# Mutating a minibinder against a Streptomyces kinase

The target is a serine/threonine protein kinase from Streptomyces.

Target sequence: MTTPPGFGPPIPVQPPYGAPPAPYGAPQQPQYGTPQQPHYGAPAGGPEFVAHDRRNSVIVDANGVALEVNGHTMDFPWAGVAAVHHAPSPHGAVLMVTVTHPGGLRYECRVDARRKAQLHQWLAELGPVLHHYLAHRG

Starting binder: SSERIPLNFKSAEDFERALRQLGREYGLEEAAEELIEIYRRSRRRPSARERLRARIPGLPDDDDDDDDNYMMLIIRV

Co-folded model of the target and the binder:
């Protein structure tokens, strides 16, 4: 039962339009629900993202961005991160993450997802985690 | 414009030397020293692989010396 979040239950909060009011128990404020974000992984640190392959990995959490390339880890504290970019590689199912350090040097890590479905999941997961941490620092 | 520069290295000392050399070549000495400091601090913490092992039981311990080790830097020119 891949029940849409909406039914039998109330209408989803998106929009807009033309949607009849929830017939019942209209949950008050739609955003009441910040949806219950799963708090896995970090008991006290906030959300985190992890992607790894045999030699490389990316960890994003409250401490910053860790990029592992060939067994060597660069742990960028958030103060040492001017920007983070992420994109699929044009070749293969590979996630590319680049941390820009103030001063203009950028460090790139690539993680092989092996399958495009995994890559798409990683891309979908990483953006919100980066937004969480980058939005809070100003 | 950007230039991708692989840094091949076999040890932390080789990495630091290569990054300093790159900084001198491109006039980015201060940025290079800042990255070296981040690298040194990173080595004093558990590696990303070690942290993953604590979270993902059964993750292989991949400890080998490999001549193809490198990091990719992108320099804004």
């Amino acid at each position: 039962m891949t029940t849409p979040p909406g039914f039998g239950p109330p209408i989803p909060v998106q929009p807009p339009y033309g949607a009849p009011p929830a017939p019942y128990g209209a949950p008050q404020q739609p955003q009441y629900g910040t949806p219950q974000q799963p708090h896995y992984g970090a008991p006290a640190g906030g959300p985190e993202f992890v992607a790894h392959d045999r030699r490389n990995s990316v960890i994003v959490d409250a401490n910053g961005v860790a990029l592992e390339v060939n067994g060597h880890t660069m742990d960028f504290p958030w103060a040492g991160v001017a920007a983070v970019h992420h994109a699929p590689s044009p070749h293969g199912a590979v996630l590319m993450v680049t941390v820009t350090h103030p001063g203009g040097l950028r460090y790139e890590c690539r993680v092989d997802a092996r399958r495009k479905a995994q890559l798409h999941q990683w891309l979908a997961e990483l953006g919100p985690v980066l937004h969480h941490y980058l939005a809070h620092r100003g | 414009s950007s230039e991708r520069i692989p840094l091949n290295f076999k040890s932390a000392e080789d990495f630091e030397r290569a990054l300093r050399q790159l900084g001198r070549e491109y006039g980015l000495e201060e940025a290079a020293e800042e990255l070296i400091e981040i690298y040194r601090r990173s080595r004093r913490r558990p590696s990303a692989r070690e942290r993953l092992r604590a979270r993902i039981p059964g993750l292989p311990d991949d400890d080998d010396d490999d001549d193809d080790n490198y990091m990719m830097l992108i320099i804004r020119v």

Every structure and binding outcome here is predicted by computation, and none has been measured.

## Mutant 1: R4E+A48Y

Binder R4, on the first strand, forms a salt bridge with target E108. A48, on the binder's third helix, rests against target E68 and T73, and its backbone hydrogen-bonds to T73. Once R4E+A48Y is made, the predicted interaction is severely undermined.

E4 finds no steady partner, and Y48 lies against target H52, S57 and I59 instead. The charge reversal, the bulky ring or both could be responsible.

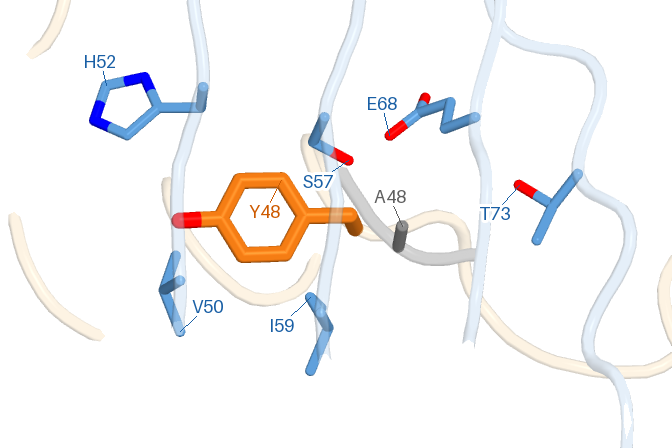
A48Y, with the old side chain gray, the new one orange, and target residues including H52, I59, E68 and T73 blue. These views use one predicted model apiece and draw its polar contacts as dashes; the description keeps to bonds found in a majority of the models.

## Mutant 2: I38F+R45G

I38, on the binder's second helix, touches target M74 and F76, while loop residue R45 pairs with target D75. It seems that I38F+R45G, placed in the running best, is inconsequential for predicted binding, so the starting design stays.

F38 leaves target M74 but reaches P77, G80 and H101, and G45 makes no lasting contact. Either the salt bridge is dispensable or new packing offsets its loss.

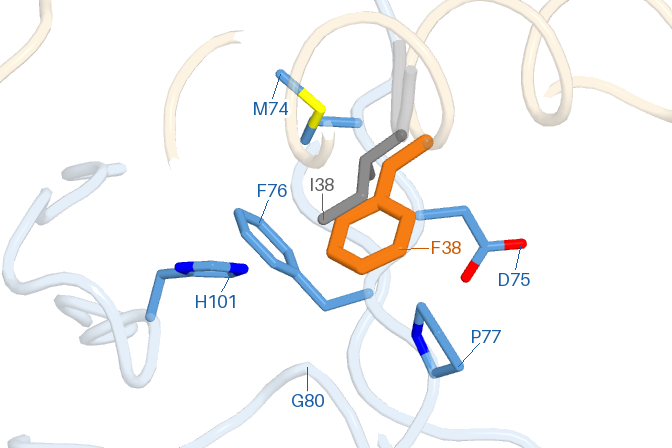
I38F beside target M74, F76, P77 and H101.

## Mutant 3: L28M+I75D

Binder L28, in a loop, and I75, on the second strand, both lean on target L105. The likely effect of L28M+I75D is that modelled binding gets neither stronger nor weaker.

M28 holds target L105 and adds G104, while D75 only grazes target R106. With position 28 still hydrophobic, the packing at 75 appears expendable.

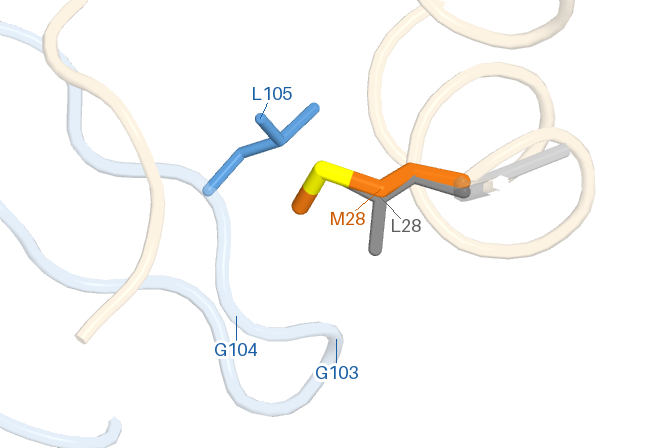
L28M near target G103, G104 and L105.

## Mutant 4: I38V+D62G

Binder I38 sits on target M74 and F76, and loop residue D62 forms a salt bridge with target R54. When predicted binding is examined for I38V+D62G, the result is parity with the running best.

V38 keeps both partners and adds target H101, whereas G62 hardly reaches R54. Position 38 seems to accept hydrophobic side chains of several sizes.

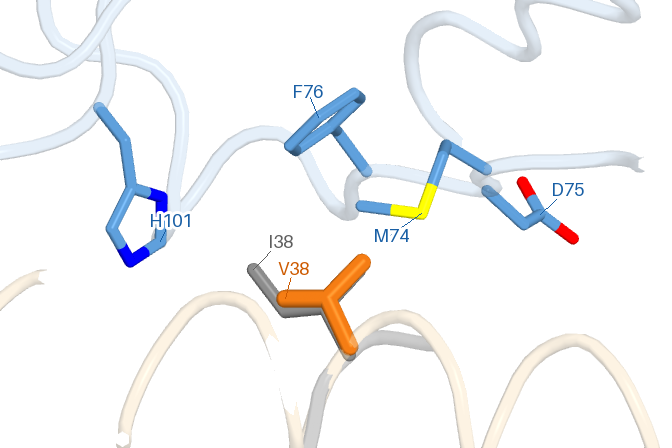
I38V with target M74, F76 and H101.

## Mutant 5: E34T+R51N

E34, on the binder's second helix, hydrogen-bonds to target H101, and R51, on the third, pairs with target D75. Once E34T+R51N is made, the modelled interaction is badly weakened.

T34 touches H101 without the hydrogen bond, and N51 has no stable contact. Binder A48 and R49 also lose interactions with target E68. R51 may help seat this helix, though E34T could share the blame.

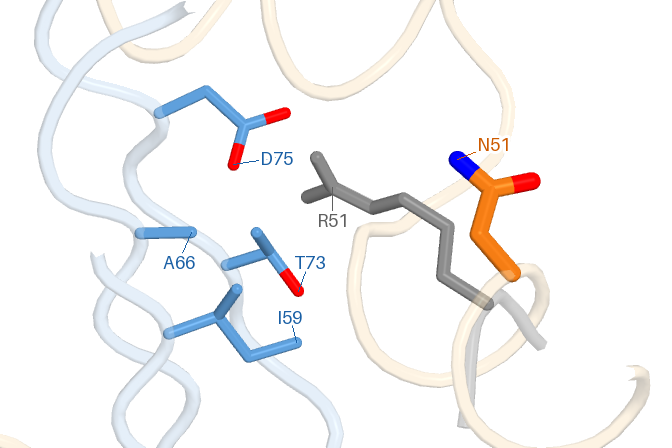
R51N with target I59, A66, T73 and D75.

## Mutant 6: Y39I+M72V

Binder Y39, on the second helix, lies against target M74. M72, on the second strand, contacts target E108 and shares a backbone hydrogen bond with it. In the running best, Y39I+M72V seems unfavorable to predicted binding.

I39 still meets M74, but binder I38 no longer does. V72 loses E108 and merely brushes target Y107. Valine usually suits strands, yet here disturbed strand pairing is a plausible cost.

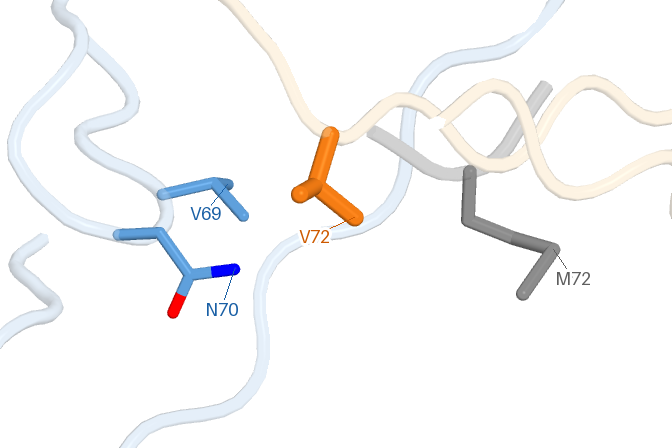
M72V near target V69 and N70, with the old binder overlaid on the new pose.

## Mutant 7: L52I+M71Q

Binder L52, on the third helix, nestles among target V50, H52 and I59. Loop residue M71 touches target V69, H72 and Y107. The expected effect of L52I+M71Q is that binding stays about level.

I52 keeps the same neighbors, as befits a conservative swap. Q71 shifts to target N70 and hydrogen-bonds to H72, perhaps compensating for its lost hydrophobic contacts.

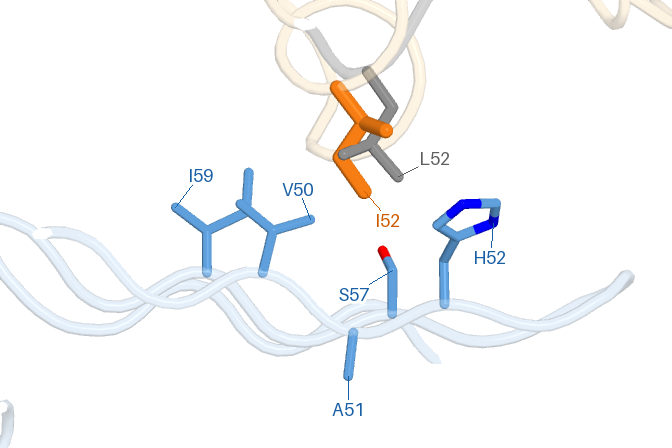
L52I among target V50, H52 and I59.

## Mutant 8: R49H+R76N

R49, on the binder's third helix, pairs with target E68 and hydrogen-bonds to the target backbone at D53, R54 and N56. Binder R76, on the second strand, sits near the like-charged target R106. For R49H+R76N, computed binding comes out on par with the running best.

H49 has only a backbone hydrogen bond to E68, and N76 removes the charge repulsion. The effects may cancel, or both may be small.

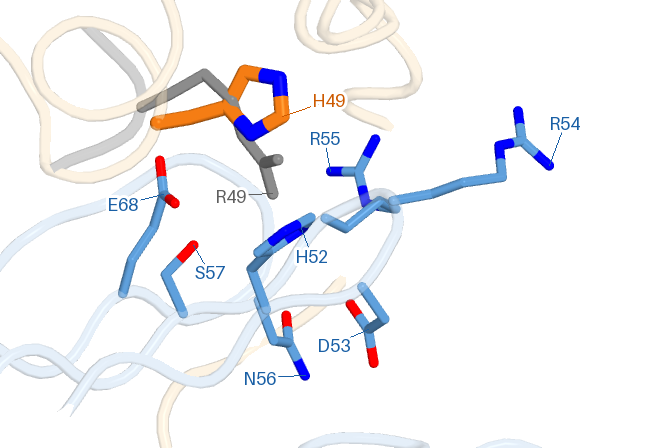
R49H with target D53, R54, N56 and E68.

## Mutant 9: A31L+I75M

A31, on the binder's second helix, fits against target G103 and L105, and binder I75 also touches L105. Once A31L+I75M is made, the predicted interaction is undermined.

L31 adds target H101 and M75 keeps L105, but binder L28 loses its hold on L105. Since position 75 tolerates aspartate in mutant 3, crowding by L31 is the likelier cause.

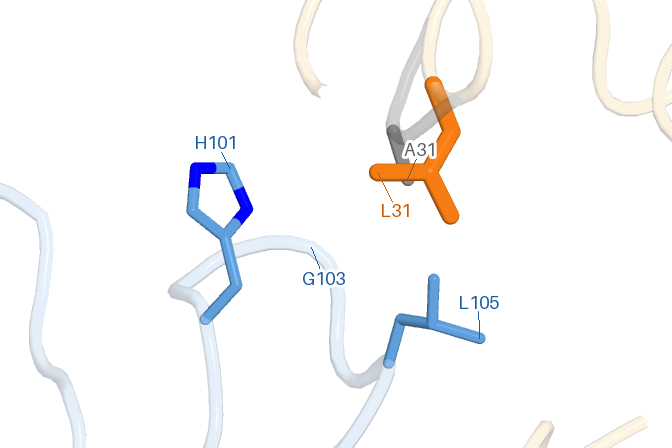
A31L beside target H101, G103 and L105.

## Mutant 10: R51E+I74A

Binder R51 pairs with target D75. I74, on the second strand, lies across target R106 and E108 and bonds backbone to backbone with R106. It seems that R51E+I74A is highly unfavorable to predicted binding.

A74 retains the backbone bond, but E51 loses D75, and binder A48 again loses contacts with target E68 and T73. An acid facing this acidic surface probably unsettles the third helix.

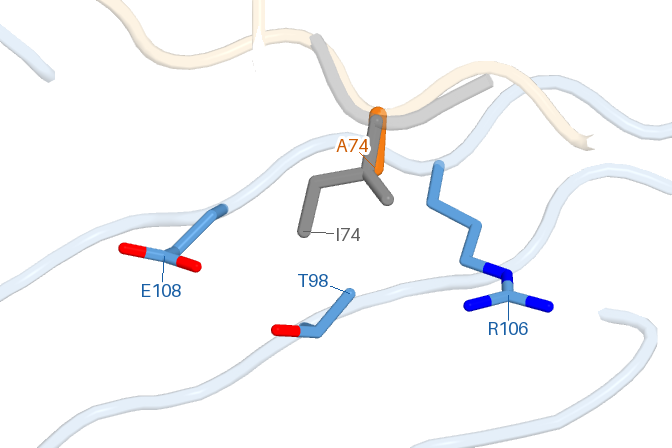
I74A with target T98, R106 and E108.

## Mutant 11: E3K+A54E

Neither binder E3, on the first strand, nor A54, on the third helix, touches the target consistently. The likely effect of E3K+A54E is that modelled binding hardly moves.

K3 and E54 also stay off the interface, which presumably explains why these charge changes matter so little.

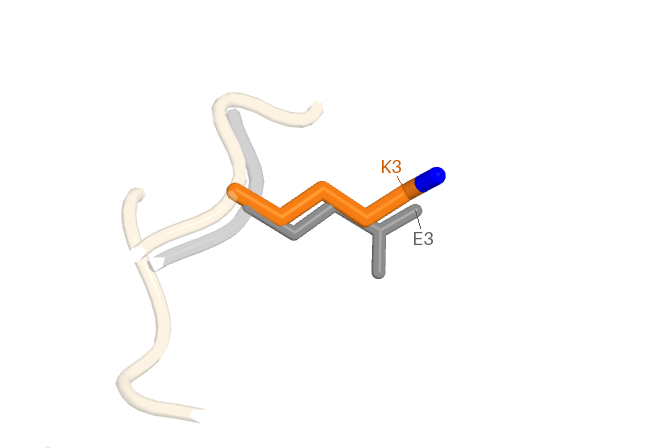
E3K, with no target residue near enough to draw.

## Mutant 12: M71P+I74T

Binder M71 contacts target V69, H72 and Y107, while I74 contacts target R106 and E108. When predicted binding is examined for M71P+I74T, the result is a gain. Both mutations carry forward into a new running best.

P71 keeps V69 and Y107, and T74 keeps the backbone bond to R106. Elsewhere, binder F15 reaches target Y107, L35 reaches target M74, and Y39 hydrogen-bonds to target H72. Proline may stiffen the approach to the second strand, and threonine suits strands, but neither is tested alone.

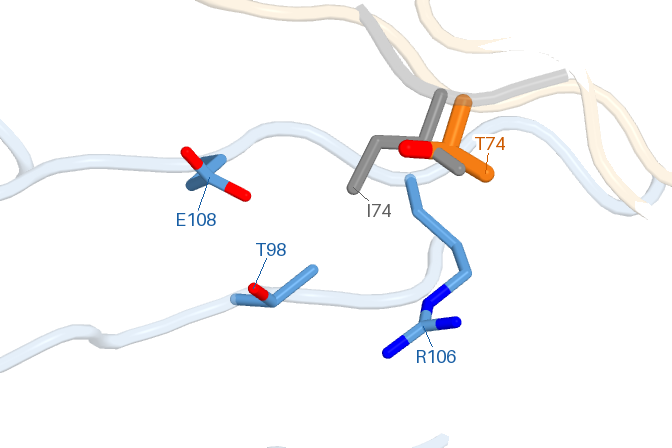
I74T alongside target T98, R106 and E108.

## Mutant 13: S42R+R51I

S42, on the binder's second helix, touches target M74 and D75 and hydrogen-bonds to the D75 backbone. Binder R51 now rests on target I59 and pairs with both D61 and D75. Once S42R+R51I is made, the predicted interaction is greatly weakened.

Neither new residue holds a contact, and binder A48 loses its links to target E68 and T73. Binder R45 picks up target I59 and D61, apparently without making up the difference.

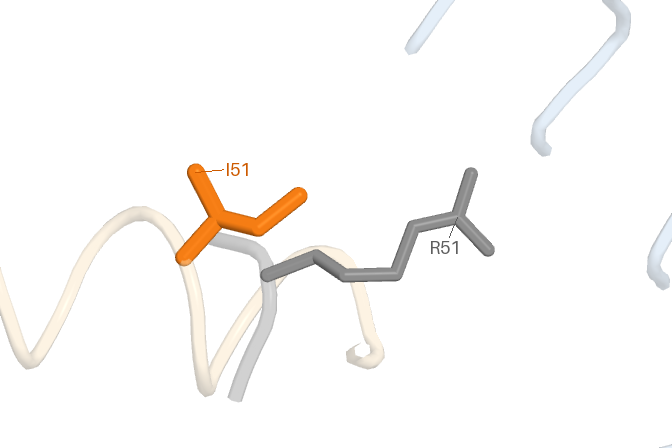
R51I, with the old binder overlaid on the new pose and no target residue near enough to draw.

## Mutant 14: R4D+D62P

Binder R4 pairs with target E108, while D62 has no steady partner in the running best. R4D+D62P seems unfavorable to modelled binding.

D4 only skims target R106, and P62 only skims target R54. As in mutant 1, an acid at position 4 forfeits the salt bridge, a plausible cause, although proline may also distort the loop.

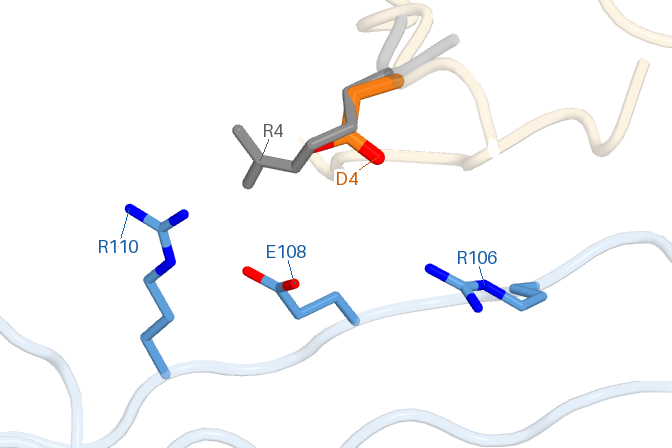
R4D with target R106, E108 and R110.

## Mutant 15: Y39Q+S42Y

Binder Y39 and S42 both touch target M74, and they hydrogen-bond to target H72 and the D75 backbone, respectively. The expected effect of Y39Q+S42Y is that binding gets much weaker.

Q39 takes over the bond to D75, and Y42 lies against target D75 and P77. Meanwhile, binder F15, L35 and I38 lose target Y107, L105 and M74, respectively. A large residue at 42 may shift the helix, though losing Y39 could matter too.

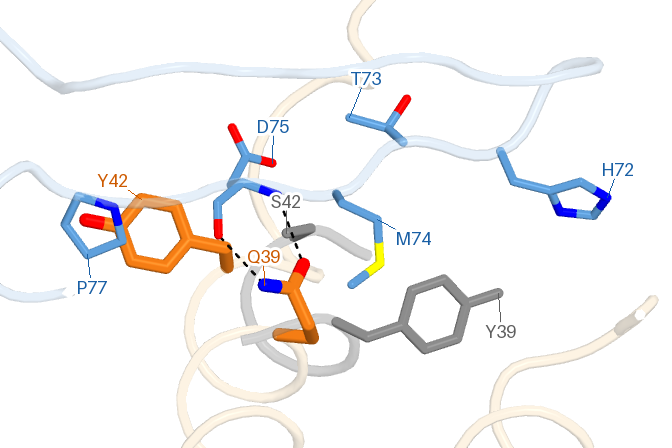
Y39Q+S42Y with target H72, M74, D75 and P77.

## Mutant 16: R4V+L28N

Binder R4 supplies the salt bridge to target E108, and L28 covers target L105. For R4V+L28N, computed binding shows a large loss relative to the running best.

V4 has no lasting contact, and N28 trades L105 for a hydrogen bond to the target's G103 backbone. That bond probably cannot replace both a charge pair and hydrophobic packing.

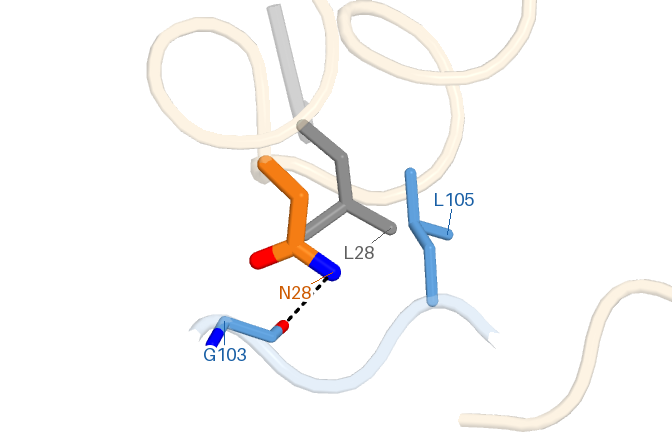
L28N near target G103 and L105.

## Mutant 17: D64E+D65P

In the binder's acidic loop, D64 has no steady contact and D65 just grazes target R55. Once D64E+D65P is made, the predicted interaction is strengthened, and this mutant becomes the running best.

The E64 backbone hydrogen-bonds to target R54, while P65 lightly brushes target R54, R55 and N70. Proline may restrain the loop beside these arginines, although the two mutations cannot be separated. Binder Y39 loses its bond to target H72, suggesting that bond is optional.

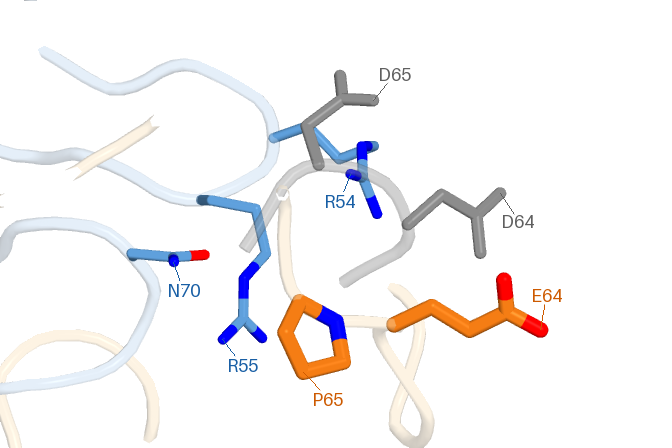
D64E+D65P beside target R54, R55 and N70.

## The final design

The overall best carries D64E+D65P+M71P+I74T. It is predicted to bind far better than the starting design, and its interface is modelled with confidence.

Final sequence: SSERIPLNFKSAEDFERALRQLGREYGLEEAAEELIEIYRRSRRRPSARERLRARIPGLPDDDEPDDDNYPMLTIRV

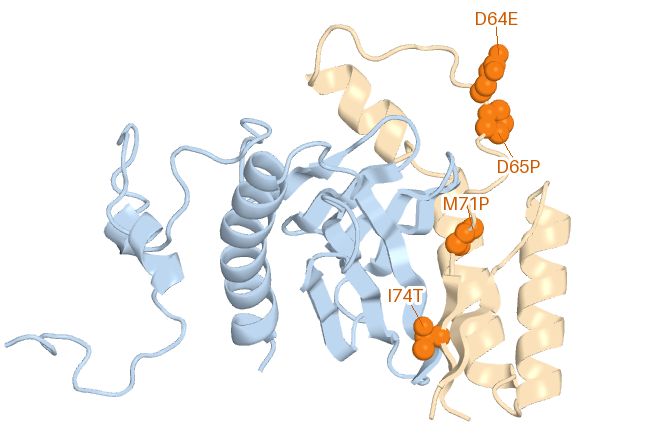
The final complex, with the target pale blue, the binder pale orange and the mutated side chains as orange spheres.

## What this target wants

Because every mutant changes two positions, lessons about single residues are inferences.

The predictions favor hydrophobic cover over target M74, F76, L105 and Y107, supplied by binder F15, L28, A31, L35, I38, Y39 and L73. Position 38 accepts valine or phenylalanine, and 28 accepts methionine. Leucine or isoleucine at 52 covers target H52 and I59.

They also favor arginine at binder positions 4 and 51, the first facing target E108 and the second D61 and D75. Every mutant replacing either fares worse. Binder positions 31, 42 and 48 appear best kept small.

Along the second strand, the favored designs keep backbone bonds from binder 72 and 74 to target E108 and R106. Proline at 71 with threonine at 74 improves predicted binding, as does glutamate at 64 with proline at 65.

On the same evidence, avoid acidic or neutral replacements for the two arginines, added bulk at the small positions, a polar residue at 28, and changes that break the strand pairing. Replacing binder E34 or Y39 also warrants caution, since those mutations appear only in mutants predicted to bind more weakly.